The target was a protein containing a cro/C1-type helix-turn-helix (HTH) domain, a fold commonly used to recognize DNA.

Target sequence: MKVINHIKEIREAKGIPQYAMADAVGVSRQTMTAIEKGKYNPSLELSLKIAEYFELPFEEIFYLEGKKK

The starting design, a 93-residue minibinder: SAEGAAFNSEHDKGFLRARAADMKSAKSVDEHFEEVKEYLEIFDEEELAAAEERVTVPIQRLVFKYMLMIMRSKSEAARRAISAELLKELKAQ

Predicted structure:
Amino acid sequence: MKVINHIKEIREAKGIPQYAMADAVGVSRQTMTAIEKGKYNPSLELSLKIAEYFELPFEEIFYLEGKKK
Amino acid sequence: SAEGAAFNSEHDKGFLRARAADMKSAKSVDEHFEEVKEYLEIFDEEELAAAEERVTVPIQRLVFKYMLMIMRSKSEAARRAISAELLKELKAQ
């Protein structure tokens, strides 16, 4: 079962460049791209930092594959 | 992040380890080549060259070296052959 995320959609809706978000949460742009594409799941620590960055509840950003979001 | 692909954070290192493990776990050359192509979509040529130069973990540098060779190749047959050599190197670890 995979973790699915809406990071790309949320970031673009807020008008935030990928490099700016990557810098803010402390990862390379390439790591951020991999996360957005679902090629790498962020750690719990990073996932919480992302939720804090967007100022959104965790479950609005991340969910398990097969669960409706 | 710093100019070029330095991959210095623990989160970046986690990504690189997951990438190498994913590529190494391939059960065929075809499966491996598809995984490599998916990871190539994350990088451009300048980023791969910077990563190869800057990354210090040998297995990660090897992966970047082969990815750069594949990106610079003009032939699908050559790209596939280079990818097969990468798989061989990864399994030799």

The site ran from target Gly26 to Leu46. It combined a helix bearing Arg29, Gln30, Thr31, Thr33, Ala34 and Lys37 with flanking loops that included Val27, Ser28, Lys39, Tyr40 and Ser43. All structures and binding effects described here were computed, not measured. Each mutant was built on, and compared with, the best design so far, called the incumbent.

Taken together, H11M+E47W appeared to disfavor binding strongly in the prediction. Binder His11 had rested against target Val27 and Leu46, while Glu47, in the binder's third helix, had formed a salt bridge with target Arg29 and a hydrogen bond with Gln30. Both replacements were more hydrophobic, and the mutant could not be placed reliably on the target.

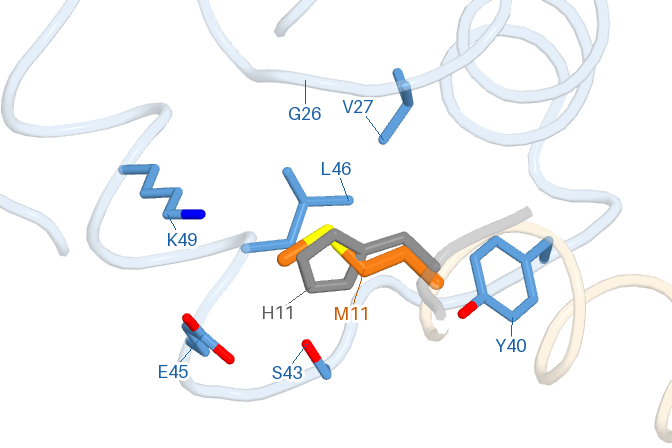
H11M near target Val27, Tyr40 and Leu46, with the old side chain gray, the new one orange and target residues blue. Only one of the repeated predictions is pictured each time, with dashes for its possible hydrogen bonds; the text counts only contacts that most of the models share.

With the D12S+Y39E variant, predicted binding was far worse. Asp12, in the binder's first helix, had hydrogen-bonded to target Thr31 and to both the side chain and backbone of Ser28. Serine may have been too short to maintain that network, but binder Tyr39, which had leaned on target Lys39, was also gone. No dependable complex emerged.

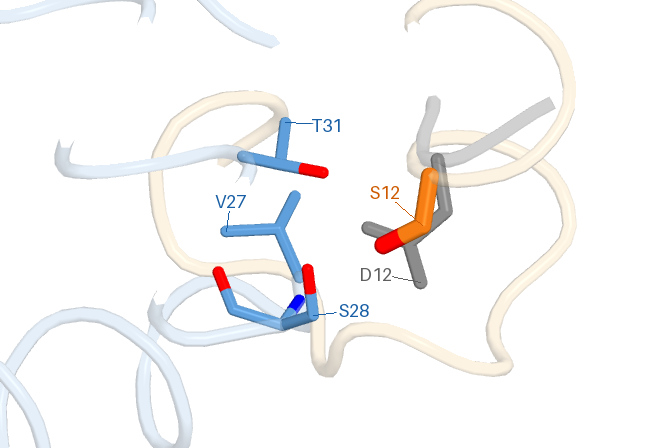
D12S overlaid on the earlier pose, with target Val27, Ser28 and Thr31.

When A5L+E38K modified the binder, its computed affinity fell sharply. Binder Ala5 had only grazed target Gln30, whereas Glu38, in the second helix, had paired with target Lys39. Setting one lysine opposite another plausibly turned attraction into repulsion, though the binding mode was too uncertain to show this.

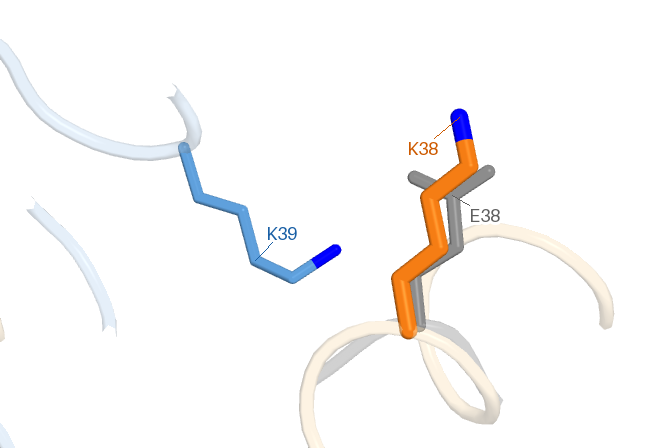
E38K beside target Lys39.

E35I+I42G was a predicted regression from the incumbent. Binder Glu35 had made another salt bridge to target Lys39, and binder Ile42 had covered target Gln30, Thr33 and Ala34. Glycine offers no side chain for packing and tends to loosen helices, which may have contributed. The mutant's placement was unresolved.

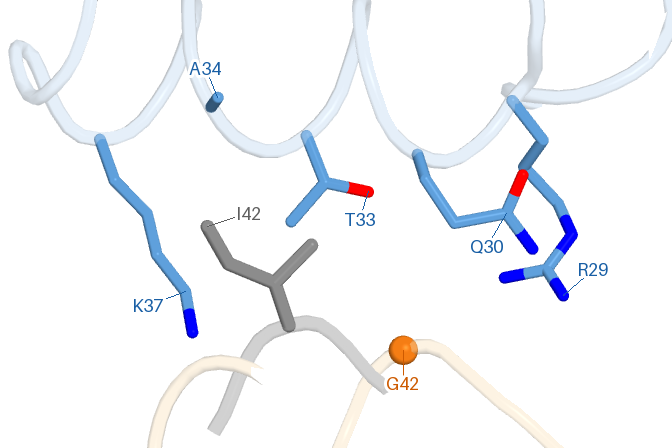
I42G with target Arg29, Gln30, Thr33, Ala34 and Lys37.

Per the model, binding after A5V+A78E moved upward. Val5, in the binder's opening loop, brushed target Gln30 just as alanine had, and position 78, in the fifth helix, had no lasting target contact before or after. The contacts did not explain the gain. Both replacements were carried forward in the new incumbent.

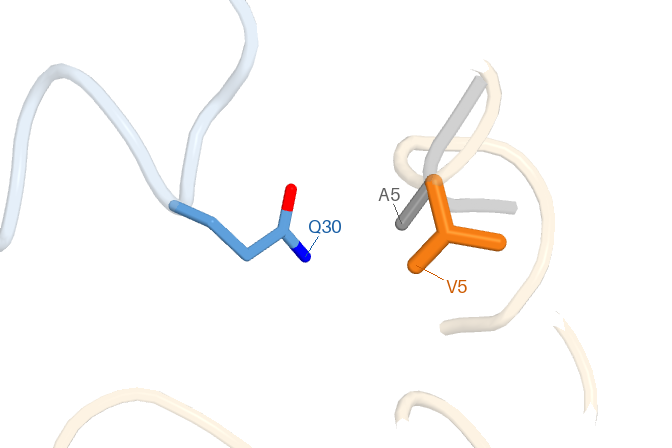
A5V near target Gln30.

Carrying F7A+E35F, the binder was expected to be much weaker than the incumbent. The ring of Phe7, in the opening loop, had lain against target Ser28 and Gln30, a surface alanine could hardly cover. Phenylalanine at binder position 35 also removed a charge partner for target Lys39. No reliable arrangement was found.

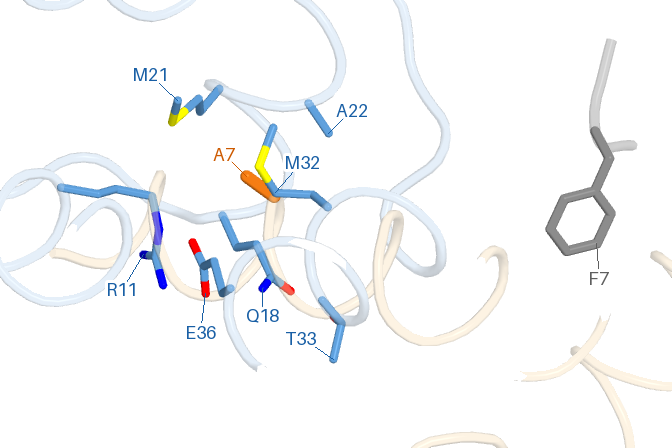
F7A overlaid on the earlier pose, with target residues including Gln18, Met21 and Thr33.

As a pair, S9M+F15I appeared highly unfavorable for modelled binding. Binder Ser9 had hydrogen-bonded to the backbone of target Gly26, and Phe15, in the first helix, had nestled against target Thr31, Ala34 and Tyr40. Methionine lacks a hydroxyl and isoleucine lacks a broad, flat ring, so either could have contributed to the loss of a well-defined complex.

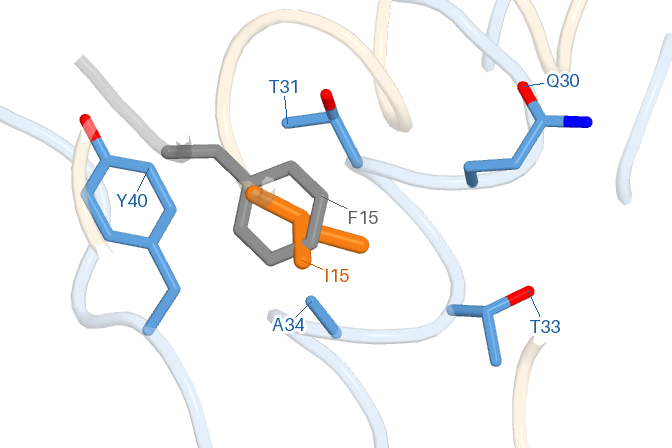
F15I overlaid on the earlier pose, with target Thr31, Ala34 and Tyr40.

The S1L+D22E variant was predicted to bind far worse. Binder Ser1 and Asp22 had made only glancing contact with target Gln30 and Lys39, respectively. Nothing in those contacts accounted for the mutant's failure to settle convincingly on the target.

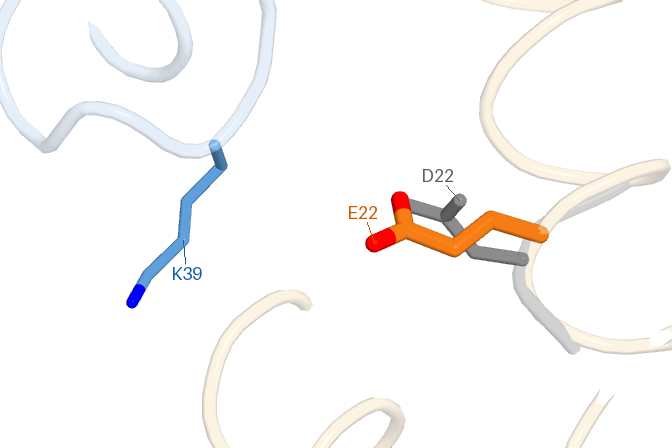
D22E near target Lys39.

Through F7Y+D12S, the binder's modelled affinity dropped steeply. Tyrosine added a hydroxyl to the ring that had met target Ser28 and Gln30, while serine again displaced the hydrogen-bonding carboxylate at binder position 12. The complex was again indeterminate. Recurrence cast suspicion on D12S, although it was never tested alone.

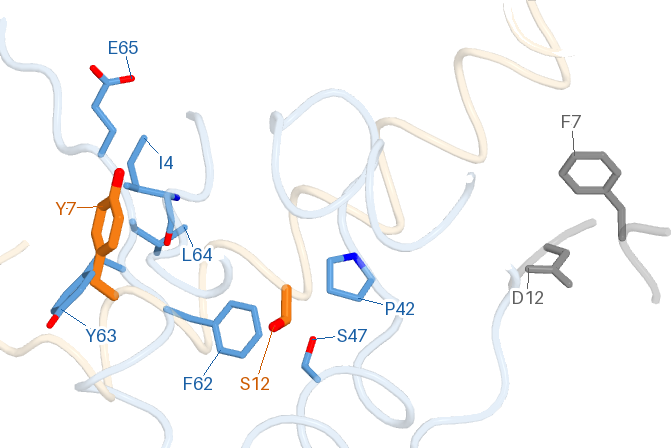
F7Y+D12S overlaid on the earlier pose, with target residues including Pro42, Ser47 and Phe62.

E38D+E41T registered as a large computed regression. These second-helix glutamates had formed salt bridges with target Lys39 and Lys37, respectively. Aspartate preserved the negative charge, whereas threonine removed it and is less comfortable in a helix. That made E41T the likelier culprit, but there was no trustworthy structure to check.

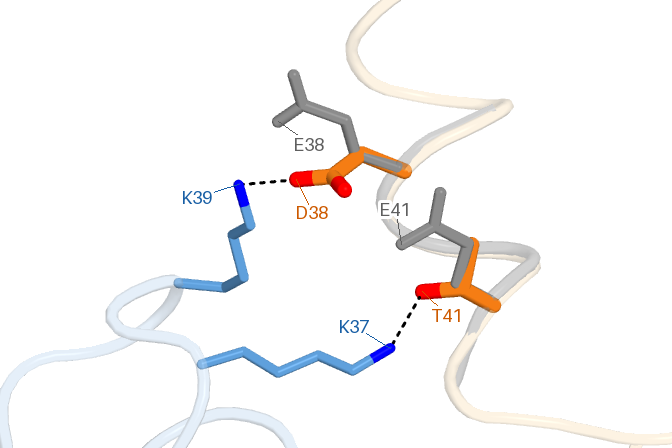
E38D+E41T with target Lys37 and Lys39.

According to the model, binding after E35K+E47F moved neither up nor down appreciably. Binder Lys35 made no persistent contact, and Phe47 lay against target Gln30, so the salt bridges from both positions disappeared. Binder Ser9 lost its hydrogen bond and Asp12 some packing. Meanwhile, binder Asp22 paired with target Lys39 and Ile42 reached target Lys37, perhaps compensating. Neither glutamate was therefore indispensable, but the incumbent stayed.

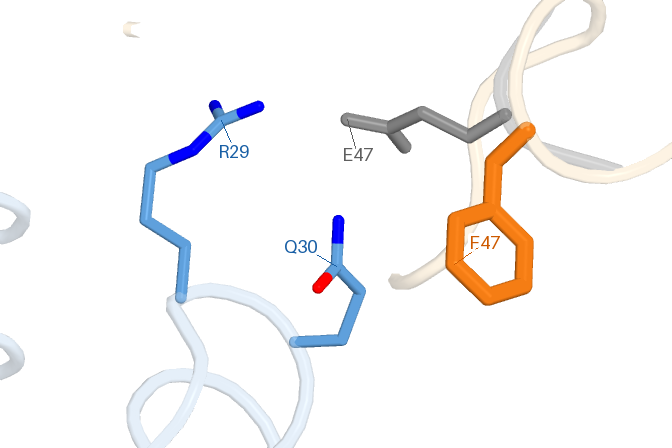
E47F with target Arg29 and Gln30.

Carrying H11D+E38D, the binder was predicted to be far stronger than the incumbent. Where histidine had simply packed against target Val27 and Leu46, Asp11 hydrogen-bonded to target Tyr40 and to the side chain and backbone of Ser43, while touching Tyr40 and Leu46. A compact carboxylate is well suited to accepting bonds from clustered hydroxyl and backbone NH groups. Binder Asp38 kept the bridge to target Lys39.

Elsewhere, binder Phe15 gained contact with target Gln30, and Ile42 with Lys37, while binder Ser9, Asp12 and Ala18 each gave up an interaction. The new hydrogen bonds suggested an explanation, although neither replacement was isolated. Both entered the new incumbent.

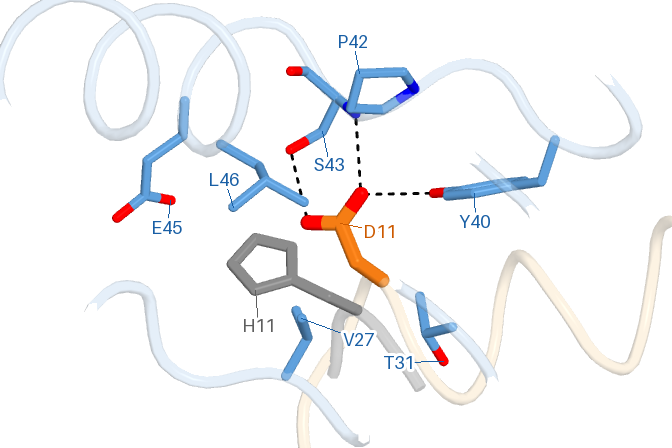
H11D with target residues including Tyr40, Ser43 and Leu46.

In combination, E41Q+I42Q appeared to weaken predicted binding greatly. The first replacement neutralized the partner of target Lys37. The second put a polar amide where isoleucine had packed along the target helix from Gln30 to Lys37. Either change might have mattered, and no credible binding mode remained.

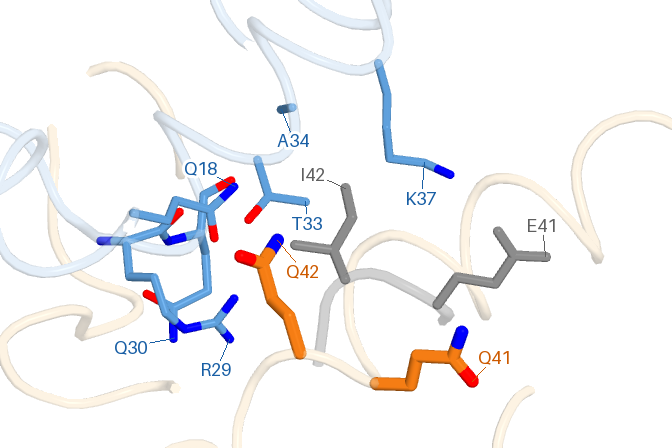
E41Q+I42Q overlaid on the earlier pose, with target residues including Thr33, Ala34 and Lys37.

For the I42L+E53S variant, computed binding was worse. Binder Leu42 retained the backbone hydrogen bond to target Arg29 and the packing on Gln30 and Thr33, but no longer reached Ala34 or Lys37. Binder Tyr39 also lost target Lys39, and Glu47 its hydrogen bond to target Gln30. Binder position 53 had no stable target contact either way, suggesting that isoleucine's branching fitted this surface better.

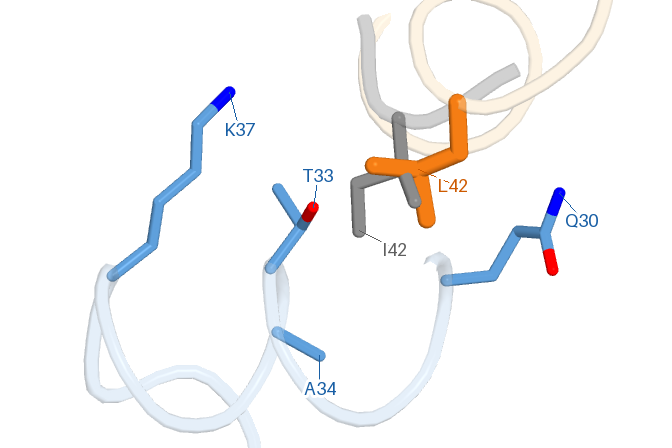
I42L with target Gln30, Thr33, Ala34 and Lys37.

Once F43Y+E47M was introduced, expected affinity fell. Tyr43, in a binder loop, still met target Gln30, while Met47 exchanged a salt bridge and a hydrogen bond for simple contact with that glutamine. Binder Phe7 and Phe15 both lost Gln30, and Glu35 lost target Lys39. Since the earlier Phe47 mutant had held level, these wider losses may have mattered as much as the missing charge.

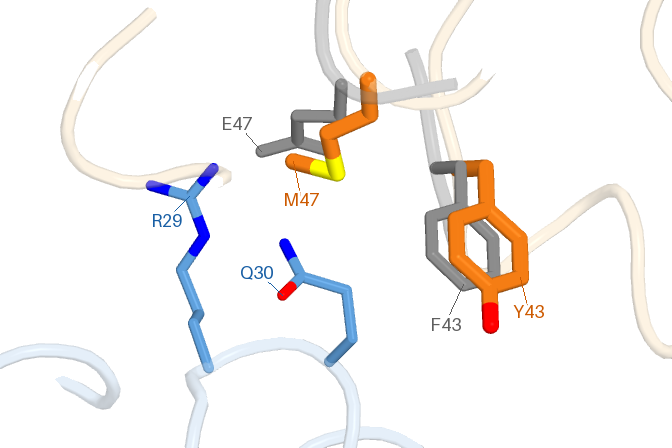
F43Y+E47M with target Arg29 and Gln30.

E35D+D38F came out as a modelled step down from the incumbent. The shorter binder Asp35 no longer engaged the target consistently, and Phe38 packed against target Ala34 and Lys39, leaving neither position with its salt bridge. Binder Arg19 gained a hydrogen bond to the backbone of target Lys39, and Asp12 regained packing on Ser28, but binder Phe7, Tyr39 and Ile42 each shed a contact. The added hydrophobic surface apparently did not repay these losses.

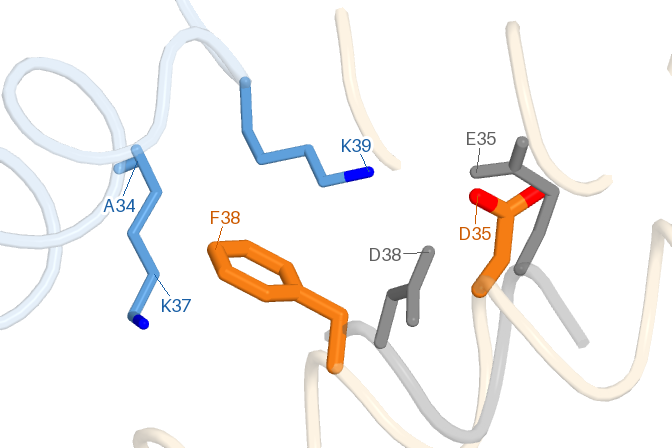
E35D+D38F with target Ala34, Lys37 and Lys39.

By the model's estimate, binding after A6T+D12W moved far downward. Binder Ala6 had only skimmed target Ser28, whereas Asp12 had hydrogen-bonded to both Ser28 and Thr31. A bulky indole cannot reproduce a carboxylate's bonding and may have crowded the site. The mutant's position on the target was uncertain.

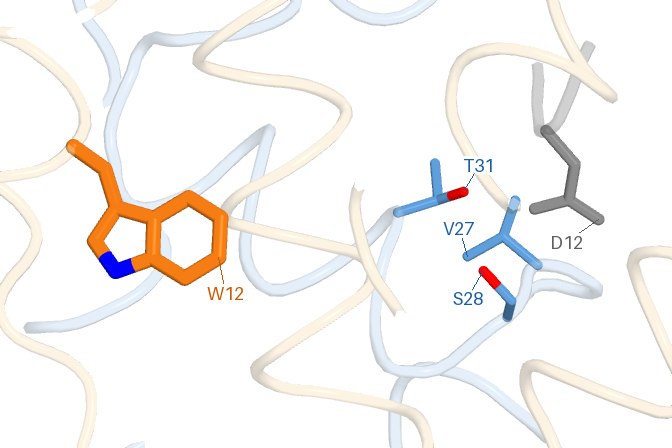
D12W overlaid on the earlier pose, with target Val27, Ser28 and Thr31.

The best design overall carried A5V+H11D+E38D+A78E. It was predicted to bind far better than the starting design, with a confidently modelled interface.

Final sequence: SAEGVAFNSEDDKGFLRARAADMKSAKSVDEHFEEVKDYLEIFDEEELAAAEERVTVPIQRLVFKYMLMIMRSKSEAERRAISAELLKELKAQ

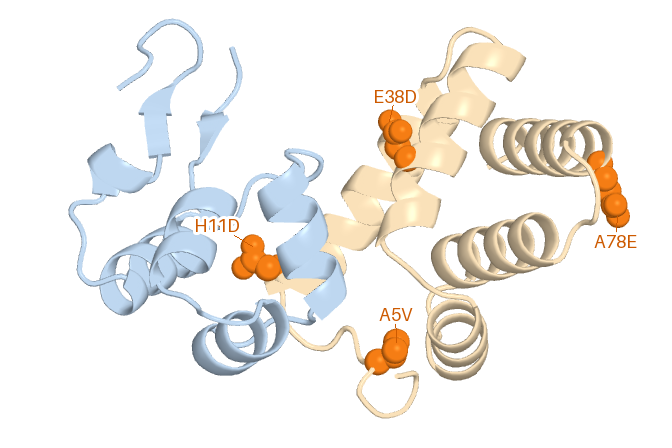
The final complex, with the target pale blue, the binder pale orange and side chains that differ from the start as orange spheres.

Because replacements always came in pairs, the lessons for individual positions remained inferences. The predictions favored two aspartates in the binder's first helix, Asp11 facing target Tyr40 and Ser43, and Asp12 facing target Ser28 and Thr31. They favored hydrophobic cover over the target helix, supplied by binder Phe7, Phe15, Phe43 and the beta-branched Ile42, with binder Tyr39 against target Lys39. Acidic side chains suited the basic rim, where binder Asp38 met target Lys39 and Glu41 met target Lys37. Binder Glu35 and Glu47 added salt bridges but seemed more negotiable.

The predictions argued against shrinking or enlarging binder Asp12, altering the rings at positions 7 and 15, reshaping Ile42, or removing the negative charge at 38 or 41. Overall, they favored well-fitted nonpolar side chains in the middle of the site, surrounded by carboxylates within reach of the target's hydroxyls, backbone and positive charges.